Engineer: The target is the multifunctional mycocerosic acid synthase, membrane-associated MAS, from Mycobacterium.

Target sequence: MILRRTIDADRSFIEYGLDSLGMLEMRTHVETETGIRLTPKVIATNNTARALAQYLADTLAEEQAAAPAAS

Starting minibinder: SMSRKEIRRKIRRIRRIVESAIEKGSSASASEVEDVIESLLSLSRSELREFLASIPPELRSKLVQFLVGRVDSEEGFRALVRVLGVLKS

Here is the predicted structure of the unmutated complex.
């Protein structure tokens, strides 16, 4: 069974207590895995785990809509 | 080392787990949510790509939104990021 390693998905990363090393590790992980760039502006606009997760999901959905299946 | 047959069987089992949890949506138990997350994290990147390719686009979208609702755990967030990475690549 996976241990409950909870994060407060609805508090800002700073209020949650994520330090500058943790922020760098999170940004690096996400950018490496997805290729989606997490600029400071993106992080400031999407400053909780849930907001960032939704931003990433929306970015993928927009890419899928912009590249419809060929005939 | 796993054979191609064993890998396909693993993927079919994971598909059933994912389909069941998504069908339940918010009614899925904590144990069922954990099973989804654990199953996705157990796949290598190539196995995850094979799994995602084997399911219809509508189920992929539902899985992504299911995981967005579960980013209140470190493992849930990691699973989402891996899934998105494979889908985007």
């Amino acid at each position: 069974m996976i241990l409950r390693r909870t994060i407060d998905a609805d508090r800002s990363f700073i209020e949650y207590g994520l330090d500058s090393l943790g922020m760098l590790e999170m940004r690096t992980h996400v950018e490496t895995e997805t290729g989606i760039r997490l600029t400071p502006k993106v992080i400031a606009t999407n400053n909780t785990a849930r907001a960032l997760a939704q931003y990433l999901a929306d970015t993928l959905a927009e890419e899928q809509a912009a590249a419809p299946a060929a005939s | 080392s796993m054979s191609r047959k064993e890998i396909r069987r693993k993927i079919r089992r994971i598909r059933r787990i994912v389909e069941s949890a998504i069908e339940k949506g918010s009614s899925a138990s904590a144990s069922e949510v954990e099973d989804v997350i654990e199953s996705l994290l157990s796949l290598s990147r190539s196995e995850l790509r094979e799994f995602l390719a084997s399911i219809p686009p509508e189920l992929r979208s539902k899985l992504v939104q299911f995981l967005v609702g579960r980013v209140d755990s470190e493992e849930g967030f990691r699973a989402l990021v891996r899934v998105l990475g494979v889908l985007k690549s």

All structures and outcomes here are computed predictions, not measurements.

The first design is V81L, in binder helix 5, where valine touches the target's V30 and E33. Does it strengthen or weaken the complex?

Analyst: It is predicted to strengthen it, and becomes the running best. Leucine keeps both contacts and reaches target T34, although binder L84 loses target A57. The longer nonpolar side chain probably fills this spot better.

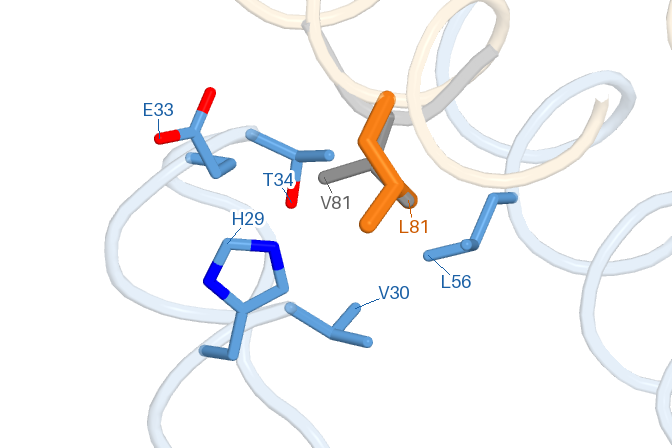
Binder V81L by target V30, E33 and T34, with the old side chain gray, the new one orange and target residues blue. Throughout, dashed lines are the polar contacts of just the one model drawn; the description keeps to bonds found in a majority of the models.

Engineer: Binder loop residue D72 makes a backbone-to-backbone hydrogen bond with target I7. Following D72N, how does binding compare with the running best?

Analyst: It is modelled as comparable, so D72 stays. Asparagine keeps the bond, which involves neither side chain, and the charge seems dispensable.

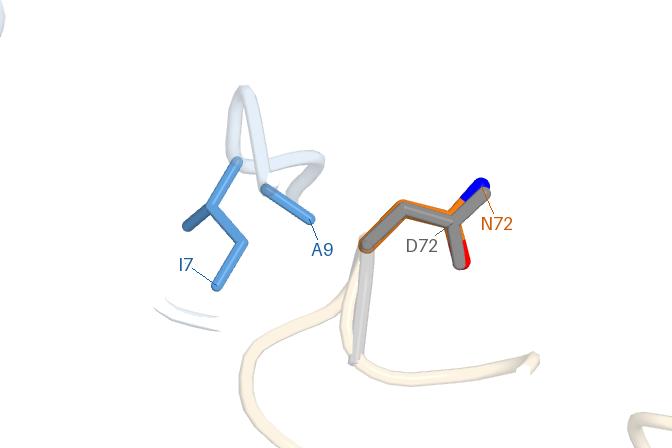
Binder D72N beside target I7 and A9.

Engineer: K88, in binder helix 5, lies against the target's G35, I36 and L60 and forms a salt bridge with its E63. Is K88S positive, negative or null for affinity?

Analyst: Negative, by prediction, so it is dropped. Serine hydrogen-bonds to the backbone of target T34 but loses lysine's contacts. That bond apparently cannot replace a long carbon chain with a charged tip.

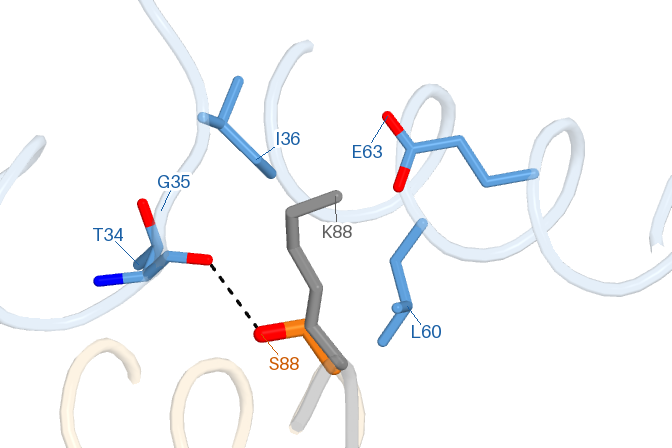
Binder K88S with target T34, G35, I36, L60 and E63.

Engineer: R45, in binder helix 3, only grazes target E33. True or false: R45K would favor binding.

Analyst: False; predicted binding is unaffected, and R45 stays. Lysine makes no lasting target contact, but there was probably little to lose.

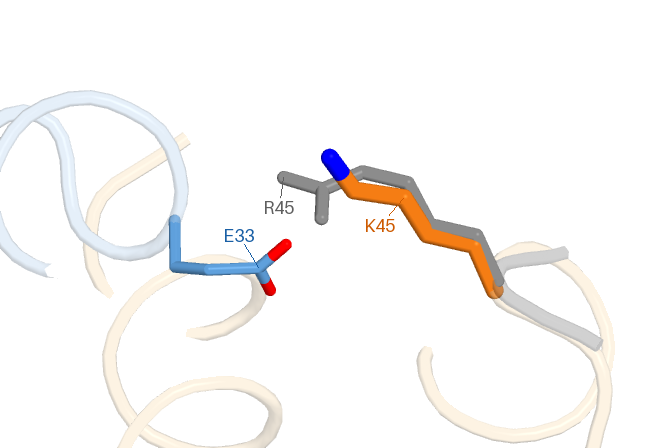
Binder R45K near target E33.

Engineer: L80, in binder helix 5, rests on target A53. Where does L80W land relative to the running best?

Analyst: Far below it in the predictions, so L80 stays. Tryptophan touches target A53 and A57. Binder L81 gains target H29 and binder L84 gains target T34, while binder K88 loses target G35. These contacts don't explain so large a drop, though the bulky ring may fit poorly against the target helix.

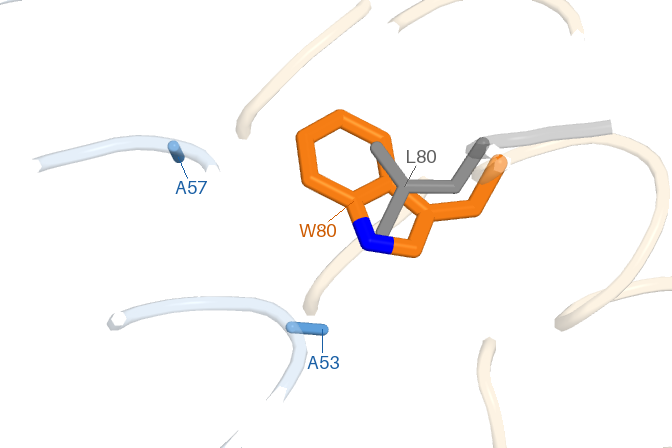
Binder L80W with target A53 and A57.

Engineer: E75, in binder helix 5, touches target I2 and L3. Does E75Q strengthen or weaken the complex?

Analyst: Neither, as modelled, so it isn't kept. Glutamine only brushes target I2 and R4, suggesting that glutamate's charge and contacts add little.

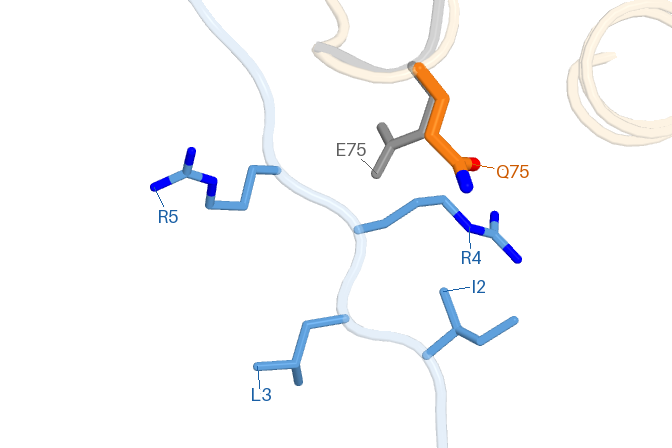
Binder E75Q beside target I2, L3 and R4.

Engineer: Its helix neighbor E74 touches target R5, and their backbones share a hydrogen bond. How does the binder compare following E74H?

Analyst: It is expected to bind comparably, and E74 stays. Histidine keeps the bond and lies against target R4, R5 and I7. The backbone pairing may matter more than the added contact.

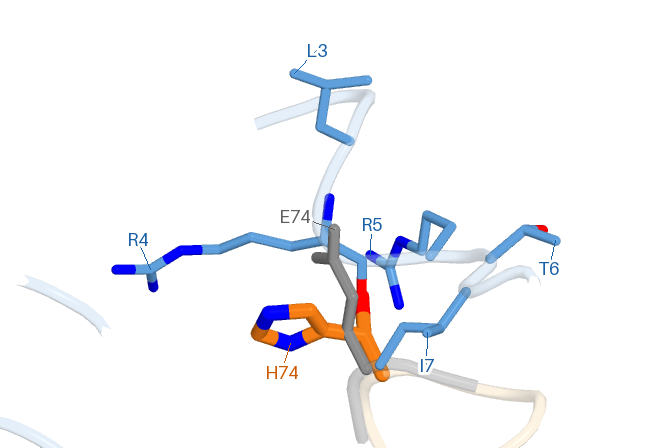
Binder E74H with target R4, R5 and I7.

Engineer: Back at binder E75, against target I2 and L3, rate E75D as positive, negative or null for affinity.

Analyst: Null is the prediction, so E75 remains. The shorter aspartate keeps the charge but has no stable target contact, again suggesting those contacts are dispensable.

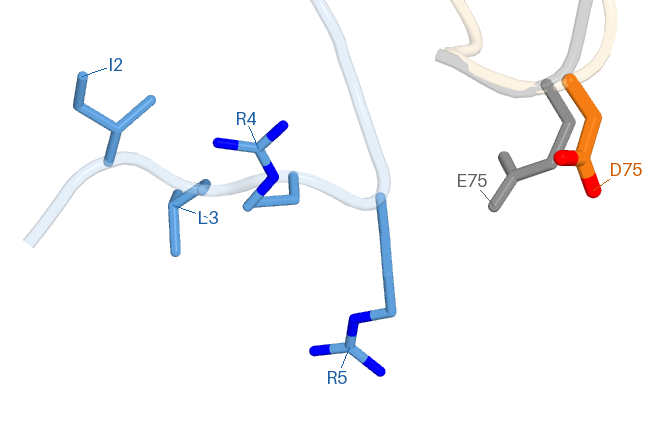
Binder E75D near target I2, L3, R4 and R5.

Engineer: V68, in binder helix 4, sits against target A53 and Q54. True or false: V68A would favor binding.

Analyst: False; computed binding is about the same, and V68 stays. Alanine retains only target A53. Meanwhile binder D72 gains a salt bridge with target R50, and binder F77 and L84 gain target A53 and T34 respectively, which may offset the loss.

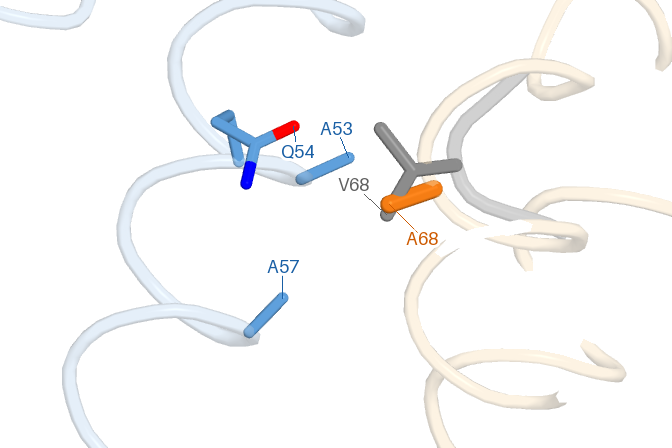
Binder V68A beside target A53 and Q54.

Engineer: F77, in binder helix 5, lightly touches target V30, A49 and A53. Where does F77L land?

Analyst: On par with the running best in the predictions, so it isn't adopted. Leucine meets target I7, and binder K88 adds packing against target E63. Another nonpolar side chain can apparently stand in for the aromatic ring.

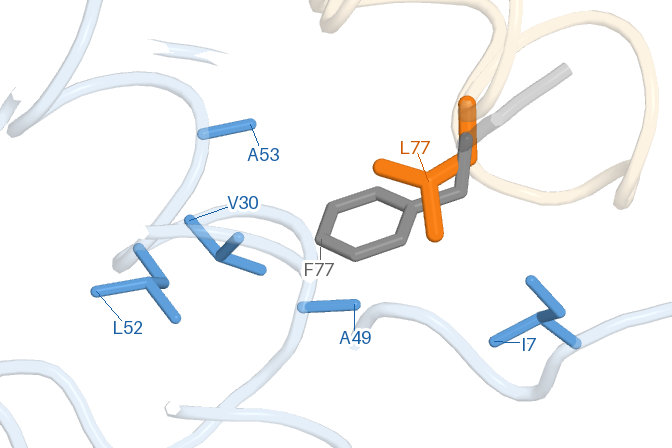
Binder F77L among target I7, V30, A49 and A53.

Engineer: Binder loop residue V71 nestles against target A49, R50 and A53. Does V71S strengthen or weaken the complex?

Analyst: It weakens the modelled complex and is dropped. Serine only skims those residues, although binder F77 settles against target A53. A small polar side chain probably leaves this largely nonpolar patch poorly covered.

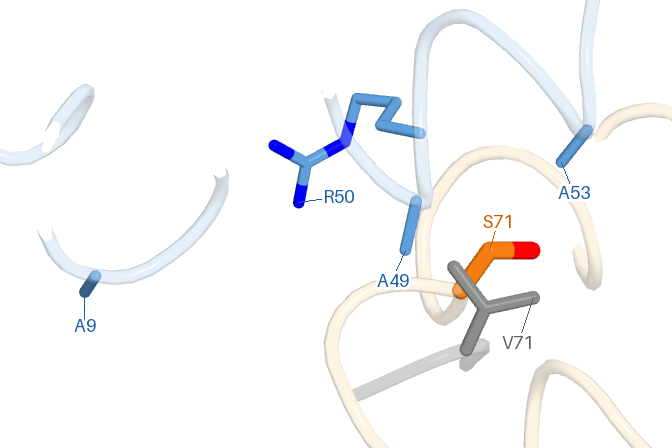
Binder V71S with target A49, R50 and A53.

Engineer: Take the same valine, against target A49, R50 and A53. Following V71L, how does the binder compare?

Analyst: It is predicted to bind better, so V71L joins V81L in the running best. Leucine contacts target I7, A9 and A49, and its backbone hydrogen-bonds to target R50. Binder R78 and L81 also gain target H29. The extra reach plausibly lets leucine span the target's loop and helix.

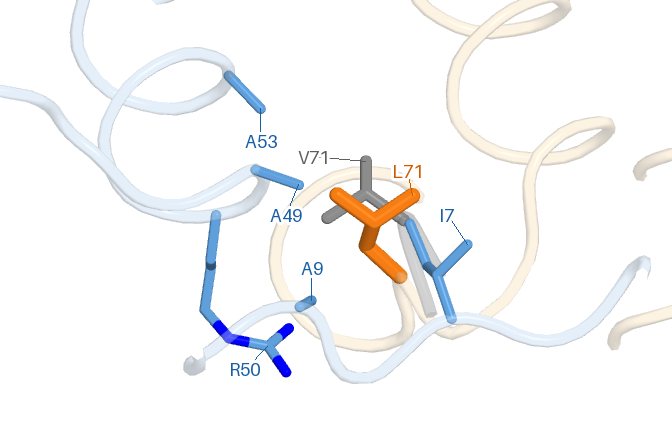
Binder V71L among target I7, A9, A49 and R50.

Engineer: Binder E75 now lies against target R5 and forms a salt bridge with it. Is E75K positive, negative or null for affinity?

Analyst: Most likely null, by prediction, and E75 stays. Lysine has no persistent target contact. Since even reversing the charge is tolerated, the bridge seems to contribute little.

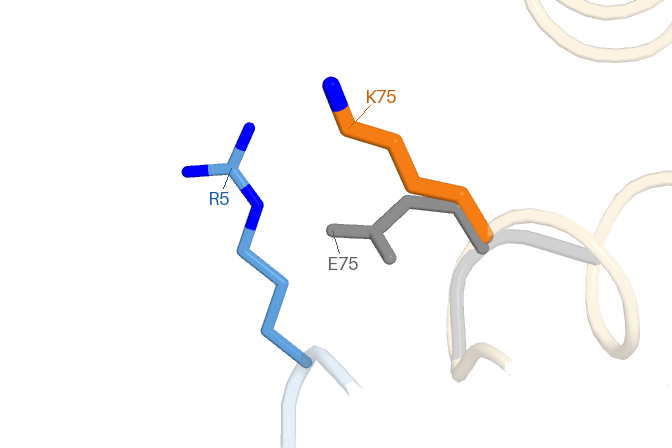
Binder E75K near target R5.

Engineer: In this running best, binder V68 touches target A53 and Q54, and its backbone hydrogen-bonds to target R50. True or false: V68A would favor binding here.

Analyst: False; it is expected to disfavor binding, so V68 stays. Alanine keeps the bond but loses the packing. Binder Q65 gains a hydrogen bond to target Q54, while binder R78 and L81 lose target H29. This mutation was neutral before V71L, so valine's value apparently depends on the surrounding interface.

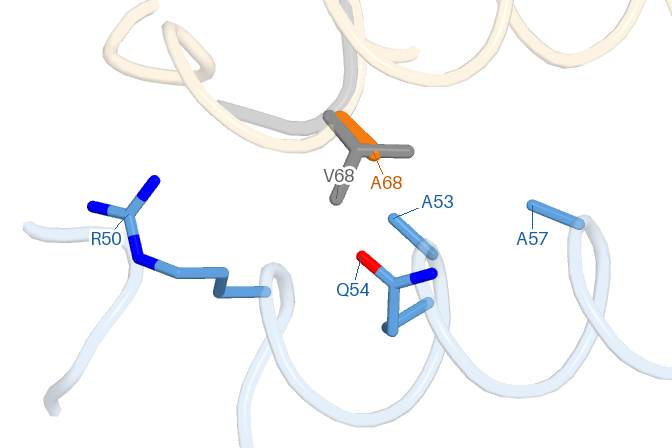
Binder V68A with target R50, A53 and Q54.

Engineer: G85, in binder helix 5, makes only glancing contact with target E33 and T34. Where does G85Y land?

Analyst: Below the running best, as computed, so glycine stays. Tyrosine leans on target E33, binder Q65 hydrogen-bonds to target Q54, and binder K88 gains target T34. However, binder R78 and L81 lose target H29. The large ring may disturb how the helix sits.

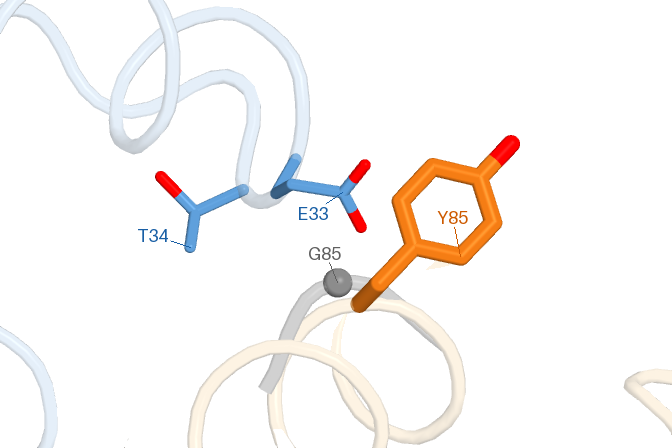
Binder G85Y beside target E33 and T34.

Engineer: Binder F77 now rests against target V30 and A53. Does F77R strengthen or weaken the complex?

Analyst: It is predicted to weaken it greatly, and is discarded. No reliable bound arrangement emerges, so there are no new contacts to describe. Since leucine was tolerated, the likely problem is burying a charge among nonpolar residues.

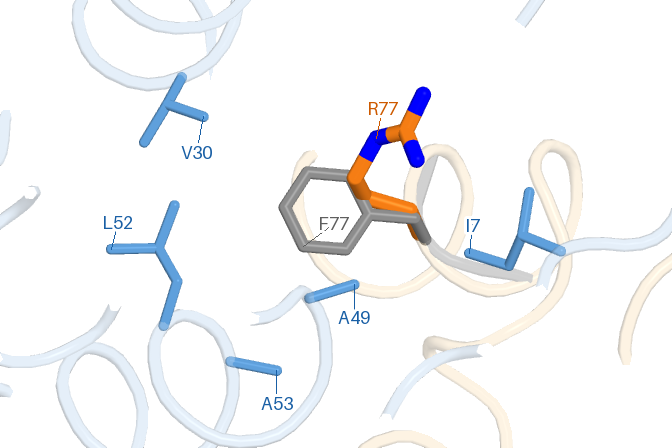
Binder F77R, laid onto the running best's pose, near target V30 and A53.

Engineer: Binder K88 still touches target G35, I36 and L60 and pairs with target E63. Following K88Y, how does the binder compare?

Analyst: It binds worse in the predictions, so K88 stays. Tyrosine contacts target L60, A61 and Q64, without the salt bridge. Target L60 gains binder L84 but loses binder L87, and binder L81 loses target T34. Together with serine, this suggests lysine's combination of reach and charge matters.

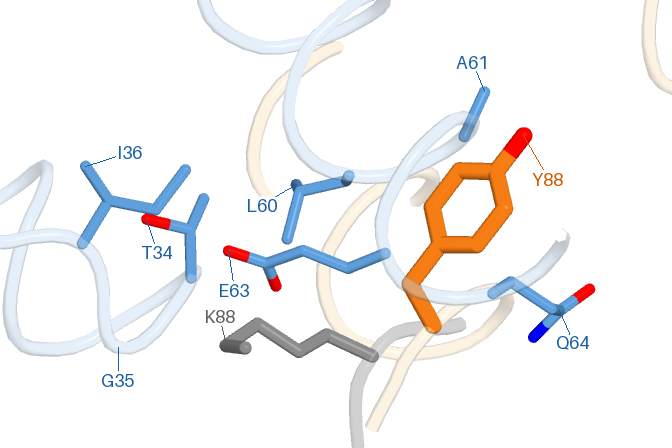
Binder K88Y with target L60, A61, E63 and Q64.

Engineer: Binder E75 retains its contact and salt bridge with target R5. Rate E75V as positive, negative or null for affinity.

Analyst: Null, as modelled, so it isn't kept. Valine holds no consistent target contact, and binder R78 loses target H29. This position seems indifferent to acidic, basic, polar or nonpolar replacements.

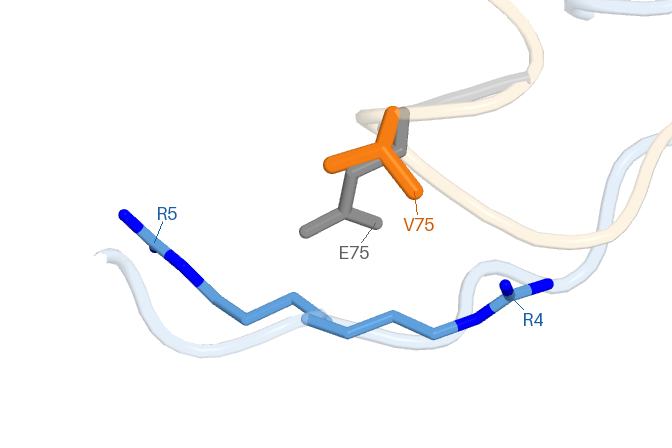
Binder E75V near target R4 and R5.

Engineer: Binder loop residue L71 contacts target I7, A9 and A49, with a backbone hydrogen bond to target R50. True or false: L71K would favor binding.

Analyst: False; it is predicted to disfavor binding severely, and L71 stays. The binder can no longer be placed on the target with confidence. Lysine has length, but its charge probably suits this nonpolar patch poorly.

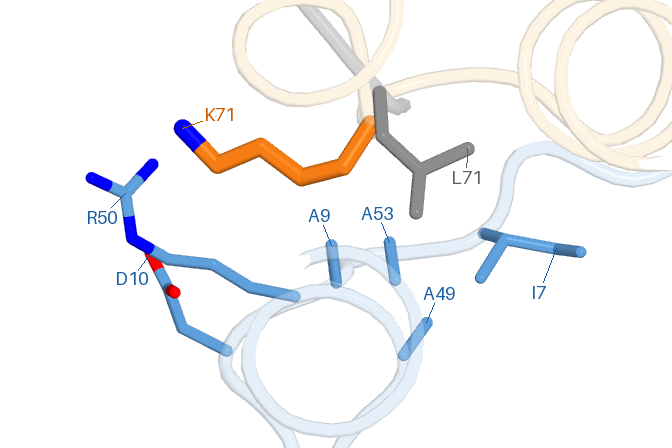
Binder L71K with target I7, A9, A49 and R50.

Engineer: Which design is best overall?

Analyst: The one carrying V71L and V81L. Its predicted binding is far better than the starting design's, and its interface is modelled with confidence.

Final sequence: SMSRKEIRRKIRRIRRIVESAIEKGSSASASEVEDVIESLLSLSRSELREFLASIPPELRSKLVQFLVGRLDSEEGFRALLRVLGVLKS

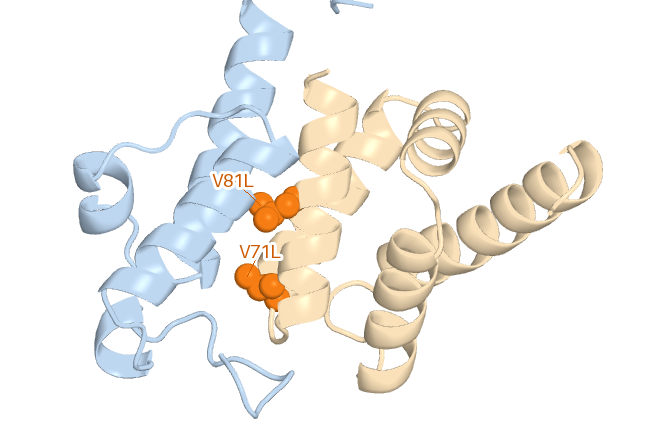
The final complex, with the target pale blue, the binder pale orange and the changed side chains, L71 and L81, as orange spheres.

Engineer: What does this target want from a binder?

Analyst: The predictions favor a nonpolar core built from binder helices 4 and 5 and the loop between them. Leucine is preferred to valine at binder position 71, reaching target I7, A9 and A49, and at 81, covering target H29, V30, E33 and T34. Binder position 77 suits phenylalanine, with leucine tolerated in an earlier design. Binder L80 suits target A53, and valine is preferred to alanine at binder position 68 once L71 is present.

At the edges, the predictions favor keeping binder K88, paired with target E63. Binder positions 72 and 74 bond through their backbones to target I7 and R5 and tolerate the replacements tried, as do binder positions 45 and 75. On the binder, the changes to avoid are positive charge at 71 or 77, serine at 71, bulky rings at 80 or 85, and giving up lysine at 88.